# Minibinder variants against a dCTP deaminase

The starting design was a 69-residue minibinder, modelled with the edge of its β-sheet and one helix against deoxycytidine triphosphate deaminase from a Candidatus Fermentithermobacillaceae bacterium. All structures and binding changes described here came from computation, and none was checked by experiment.

Target sequence (possibly one domain of the enzyme): MLLTDSDIMDEVLAKNMIQPFVEDMVEEGISYGLGSFGYDLRLGSDFYIFDGDQGDVVDPKSFNENIGDKIESNAPVLLSPNSFMLGHAVEKLTMPDNVVGICVGKSTYARSGLVVNITPVEPGWKGYLTIEMSNTTNSPIKVYPQEGIAQILFFKGDYPRKSYEDREGKYQNQEKTFYFSKI

Starting design: MKEFISKDGKYILVAKEKENNGTKRYSATLKKADTDKPVGYQNFNEKQYKKFVAKQEKEGIDDYVKIFQ

In silico complex, binder last:
Amino acid sequence: MLLTDSDIMDEVLAKNMIQPFVEDMVEEGISYGLGSFGYDLRLGSDFYIFDGDQGDVVDPKSFNENIGDKIESNAPVLLSPNSFMLGHAVEKLTMPDNVVGICVGKSTYARSGLVVNITPVEPGWKGYLTIEMSNTTNSPIKVYPQEGIAQILFFKGDYPRKSYEDREGKYQNQEKTFYFSKI
Amino acid sequence: MKEFISKDGKYILVAKEKENNGTKRYSATLKKADTDKPVGYQNFNEKQYKKFVAKQEKEGIDDYVKIFQ
């Protein structure tokens, strides 16, 4: 069942599901905070940028951290054409064992040509989301740290047979930064 | 490394080329001249960077500054 704003508030009060929690939508800049049926997450300040001029093969089974550049910025970032970057959410998530999160990039960025990709947030997962951003256009795209980046929808069900923690998930307890691909 | 100043003297653009493990990376940081506070960042490939720098040398940085205002 898709959680409403009051259902999300209940999970925050009971389990601190979203931390920090902004219980109203903040409209200054690209919006963030609590919506009617989801939560708009903020983009953090740590980034890893791949530029498109590299000759190297990117192997997800053997990720080379030297093909890009690590930056920290609270100022806007222009993501150049055909570039990819990793970022992170400002909010820490603590997922109940029966709640899954589905993330979608905010329409402001989608209409600007920025592809925001976040894989499903598993029940029982705890940490800061890694946010994957791609500019496949021929124009640079202005990206705003500390403003809204993606909406998360929460779906509550029955308890699974095995939780993320029971499976010893490889991205459990991610710190407030981005994370590279792992096997 | 190249530096540029806005016409009003309030902004400095720093254009950098770096090399790490044989991979060249190109970037620019815009910052306030009085506080050194960053106001914008951009990555480039080599072709984009060369065009960018040439444009700033020819026209100055005021149009670029407006992107971050």
């Amino acid at each position: 069942m898709l959680l409403t704003d009051s259902d999300i508030m209940d999970e925050v009060l009971a389990k601190n599901m979203i931390q920090p929690f902004v219980e109203d939508m903040v409209e200054e800049g690209i919006s963030y905070g609590l919506g009617s049926f989801g939560y708009d997450l903020r983009l953090g300040s740590d980034f890893y940028i791949f530029d498109g001029d590299q000759g190297d093969v990117v192997d997800p089974k053997s990720f080379n951290e030297n093909i890009g550049d690590k930056i920290e910025s609270n100022a806007p970032v222009l993501l150049s054409p055909n570039s990819f970057m990793l970022g992170h959410a400002v909010e820490k998530l603590t997922m109940p064992d029966n709640v899954v999160g589905i993330c979608v990039g905010k329409s402001t960025y989608a209409r600007s040509g920025l592809v925001v990709n976040i894989t499903p947030v598993e029940p029982g997962w705890k940490g800061y989301l890694t946010i994957e951003m791609s500019n496949t256009t021929n124009s640079p795209i202005k990206v705003y740290p500390q403003e809204g980046i993606a909406q998360i929808l929460f779906f509550k069900g029955d308890y699974p047979r095995k939780s993320y923690e029971d499976r010893e998930g490889k991205y459990q307890n991610q710190e407030k930064t981005f994370y590279f691909s792992k096997i | 490394m190249k530096e540029f100043i806005s016409k009003d003297g309030k902004y400095i653009l720093v254009a950098k080329e770096k090399e790490n493990n044989g991979t060249k990376r190109y970037s620019a940081t815009l910052k306030k001249a009085d506080t050194d506070k960053p106001v914008g960042y951009q990555n480039f490939n080599e072709k984009q960077y060369k065009k960018f720098v040439a444009k700033q040398e020819k026209e100055g940085i005021d149009d670029y500054v407006k992107i971050f205002q």

On the binder's fourth strand, Y41 formed backbone hydrogen bonds with target P76 and L78, while Q42 and N43 bonded to target S80. Y64, I67 and F68, on the binder's second helix, gathered around target L78. Elsewhere, binder R25 formed a salt bridge with target D69, and binder N21 rested against target N66.

Each variant was built from the working design, the best so far, and compared with it. Substitutions always refer to the binder.

## F68Q

F68Q was predicted to be very harmful. The phenylalanine had covered target P76 and L78, and with glutamine the complex could not be modelled reliably. A polar amide is probably a poor cover for this hydrophobic patch. The starting design was retained.

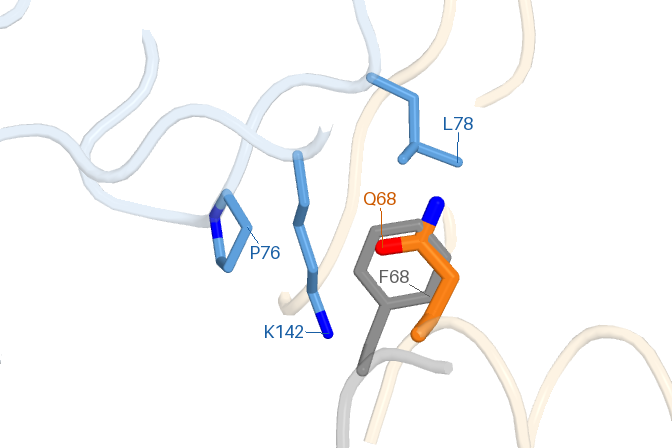
F68Q near target P76, L78 and K142, with the old side chain in gray, the new one in orange and target residues in blue. Each close-up shows one of several predicted models, with close polar atoms joined by dashes; the text follows the consensus of the predictions, so the two can differ.

## N21D/Y41L

This variant was a poorer predicted binder and was dropped. In the binder's loop, D21 only grazed target N66. L41 kept the backbone pairing and tyrosine's contact with target I71, but no longer reached I49. Binder N43 lost hydrogen bonds to target S83 and the S80 backbone, while binder N45 gained one to D53. An added negative charge may suit this aspartate-rich surface badly, though neither substitution was tested alone.

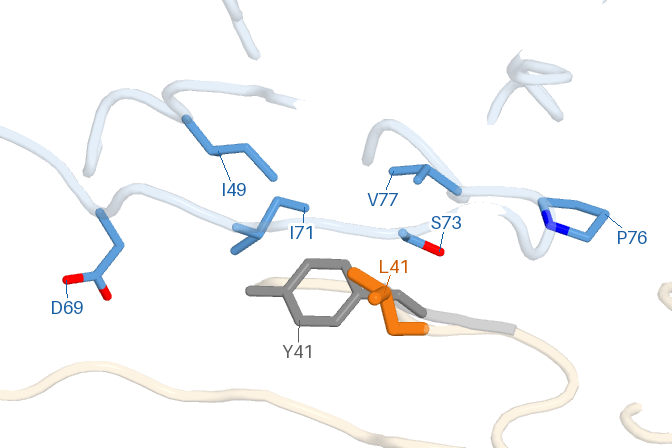
Y41L with target I49, I71 and P76.

## N20Y/G40A

Together, N20Y and G40A were expected to hurt badly, and were not kept. Both sites had been marginal, with N20 on the second strand brushing target N66 and G40 on the fourth brushing A75 and P76. The variant had no dependable placement on the target. Even a methyl group might crowd the paired strands, but the tyrosine could also have been responsible.

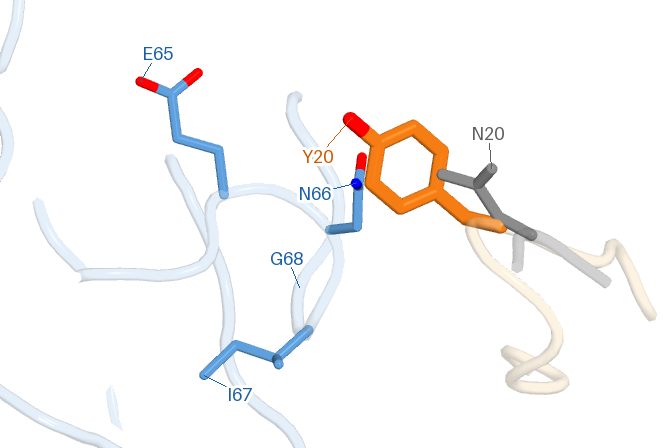
N20Y near target E65, N66 and I67, with the variant overlaid on the earlier design's pose.

## R25Y/F68L

R25Y/F68L gave a much poorer predicted binder, leaving the working design unchanged. Tyrosine removed the third-strand charge that had paired with target D69, and leucine offered less surface than phenylalanine to target P76 and L78. How the variant sat was uncertain, and either loss could have mattered.

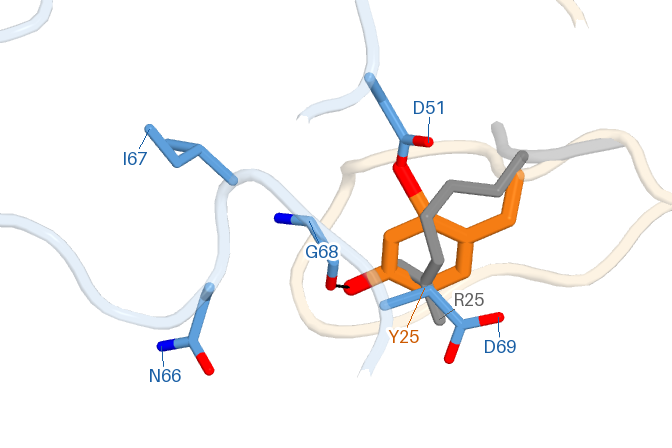
R25Y with target D51, G68 and D69.

## Y41S

Y41S was predicted to be helpful and became the working design. Serine preserved the backbone hydrogen bonds to target P76 and L78 while giving up the ring's contacts with I49 and I71. Binder N43 again lost bonds to target S83 and the S80 backbone. These losses do not explain the gain, but they suggest that this position contributed mainly through its backbone.

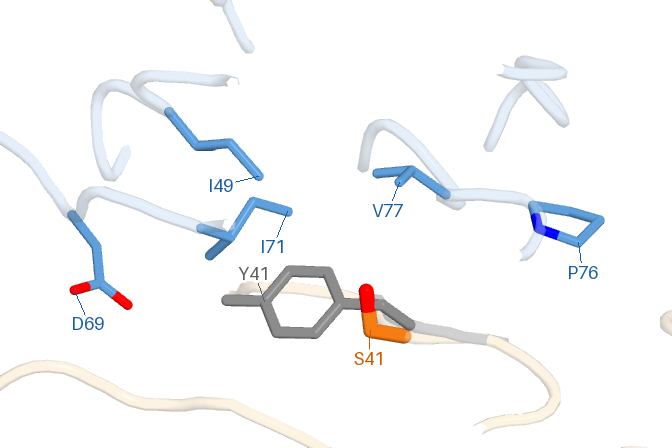
Y41S with target I49, I71, P76 and V77.

## N21K/N43R

The pair N21K/N43R produced a better predicted binder and was carried forward. In the working design, N43 had hydrogen-bonded to target D69. Arginine formed salt bridges with both D51 and D69, while keeping the contact with I49 and the backbone bond to S80. K21 stayed against target N66 but lost asparagine's hydrogen bond to it. Matching the acidic patch with a long, positive side chain was the likeliest benefit, although the two contributions were not separated.

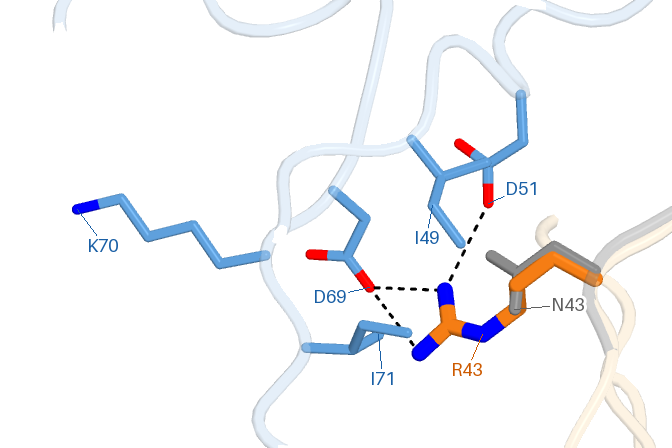
N43R with target I49, D51 and D69.

## P38K/Q48E

A large predicted loss followed P38K/Q48E, which was discarded. P38, in a loop, had lightly touched target A75; lysine made fuller contact and bonded to the backbone of target E72. On the first helix, Q48 had hydrogen-bonded to the backbone of target P81, whereas E48 merely skimmed S80 and P81. Glutamate cannot normally donate that bond, and removing proline may also have loosened the loop.

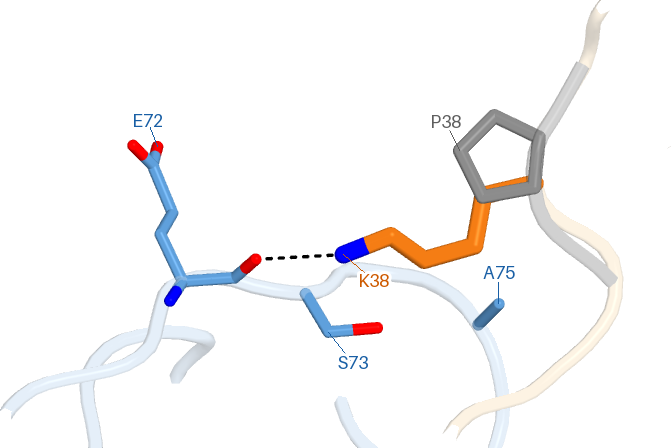
P38K with target E72, S73 and A75.

## R25V

On its own, R25V was expected to hurt greatly. In the working design, R25 formed a salt bridge with target D51 and hydrogen bonds to the backbone of N66 and G68. Valine kept only contact with D69, and binder R43 also lost its bridge to D51. New contacts from binder T23 to target Q54 and binder N45 to target D53 did not compensate. Arginine's reach and charge appeared to organize this region, and it was retained.

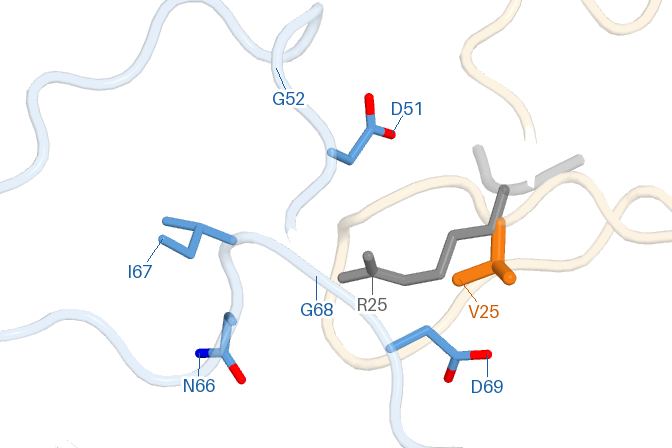
R25V with target D51, N66, G68 and D69.

## R25A/N45S

R25A/N45S was also predicted to be strongly harmful and was set aside. Alanine scarcely reached target D51 and D69, and lost arginine's salt bridge and hydrogen bonds. At loop position 45, where asparagine had grazed target Q54, serine lay against D53 and bonded to it. Given the valine result, losing R25 was the probable cause.

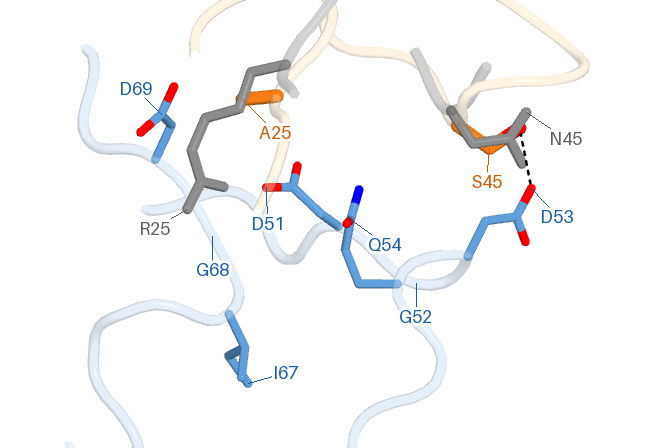
R25A/N45S with target D51, D53, Q54 and D69.

## R43L/N45Q

With R43L/N45Q, the design became a far poorer predicted binder, so neither substitution was kept. No trustworthy binding arrangement emerged. Leucine might suit target I49, but it cannot replace the salt bridges to D51 and D69. That seemed more consequential than lengthening N45, which had little contact to lose.

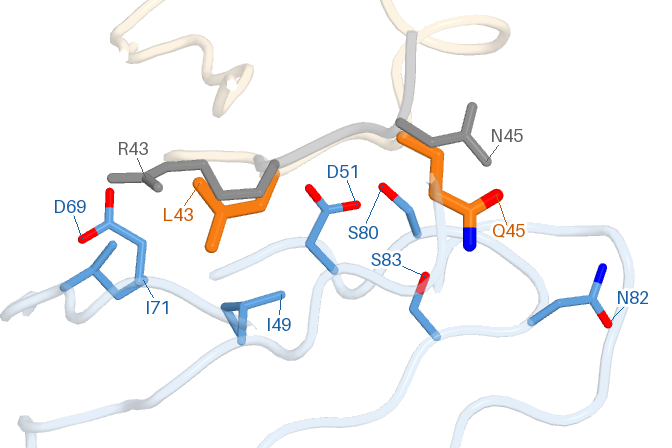
R43L/N45Q with target I49, D51, D69 and S80.

## S41G/R43L

This combination was expected to hurt severely and was dropped. Again the binder's placement was unresolved. Besides the lost arginine charge, glycine may have made the strand that paired with target P76 and L78 too flexible. Both leucine variants fared badly, which pointed toward position 43 without isolating it.

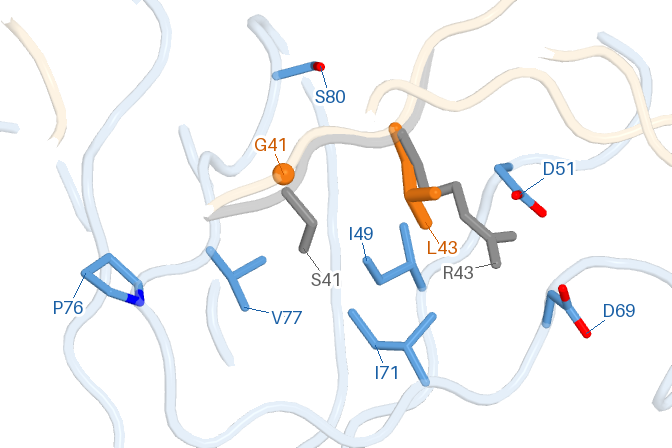
S41G/R43L near target D51, D69 and P76, with the variant overlaid on the earlier design's pose.

## R43H

R43H made a poorer predicted binder. Histidine lay against target I49, D69 and I71 and kept the backbone bond to S80, while binder K21 gained a hydrogen bond to N66. Both of position 43's salt bridges disappeared, however. Histidine is shorter and mostly uncharged, so this single substitution supported a role for arginine's charge and length. R43 stayed.

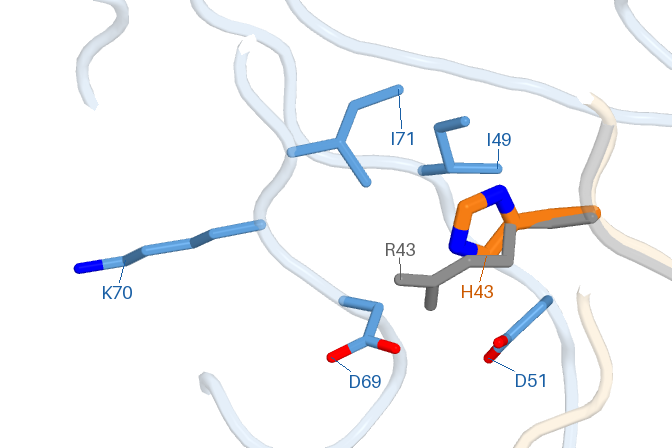
R43H with target I49, D51, D69 and I71.

## K21N/S41Q

The predicted effect of K21N/S41Q was very harmful, and the working design stood. The restored asparagine made no consistent target contact, where lysine had touched N66, and binder R25 lost some of its close contact with target D51. Q41 kept the strand pairing and added a hydrogen bond to the backbone of target E72. That extra bond was evidently insufficient, but the damage could not be assigned to either site.

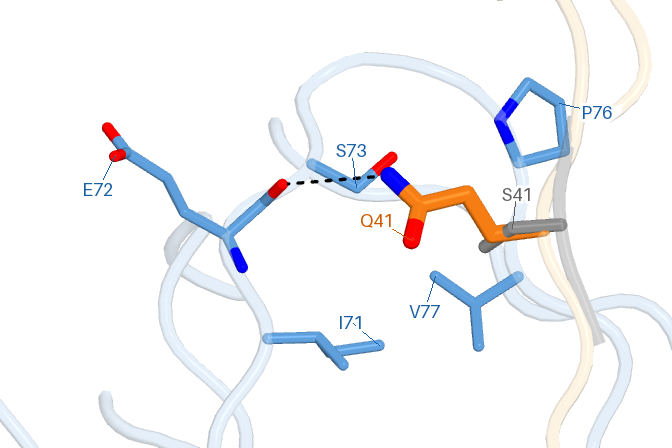
S41Q with target I71, E72 and P76.

## K18F/T23Y

K18F/T23Y was expected to help and became the working design. On the third strand, T23 had contacted only target G52. Tyrosine extended across G52, N66 and I67 and hydrogen-bonded to N64, a setting that suited a broad ring with a polar tip. Binder R25 gained a bond to the backbone of target I67 while losing some packing against G68. On the second strand, K18 had made no lasting contact, and F18 only brushed target D69. Tyrosine therefore looked like the main contributor, though it was never tested alone.

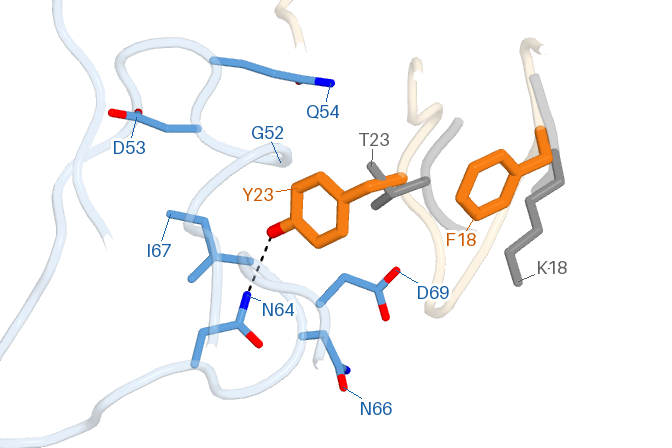
K18F/T23Y with target G52, N64, N66, I67 and D69.

## G40D/S41D

G40D/S41D yielded a much poorer predicted binder and was not adopted. The variant could not be placed with confidence. G40 had skirted target A75 and P76, and S41 had paired with P76 and L78. Adjacent carboxylates would be costly to bury against this largely nonpolar stretch, and aspartate tends to disfavor strands.

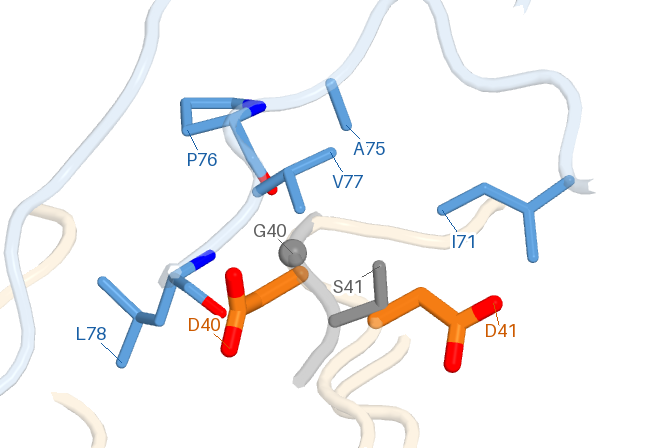
G40D/S41D near target A75, P76 and L78, with the variant overlaid on the earlier design's pose.

## The resulting design

The best design carried K18F/N21K/T23Y/Y41S/N43R. It was a far better predicted binder than the start, with a confidently modelled interface.

Final sequence: MKEFISKDGKYILVAKEFENKGYKRYSATLKKADTDKPVGSQRFNEKQYKKFVAKQEKEGIDDYVKIFQ

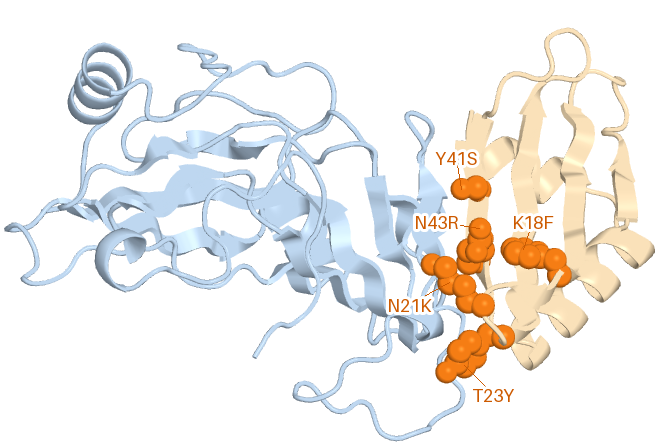
The whole final complex, with the target in pale blue, the binder in pale orange and side chains that differ from the start as orange spheres.

## What this target wants

The predictions favored long, positive side chains facing target D51 and D69. Binder R25 and R43 filled that role, and every replacement of either was predicted to be harmful, even when other contacts appeared.

They also favored backbone pairing with target P76 and L78, with serine the best residue tried at binder position 41. Hydrophobic cover for target L78 came from binder Y64, I67 and F68, with evidence from a single substitution only for F68. Binder Q42 and Q48 supplied hydrogen bonds to target S80 and P81, and binder Y23 and K21 extended the interface around target N66, although their individual contributions were not isolated.

The predictions argued against removing either arginine or putting a polar side chain at binder position 68. More tentatively, since these changes came only in pairs, they disfavored replacing binder G40 or adding acidic residues at binder positions 21, 40, 41 and 48.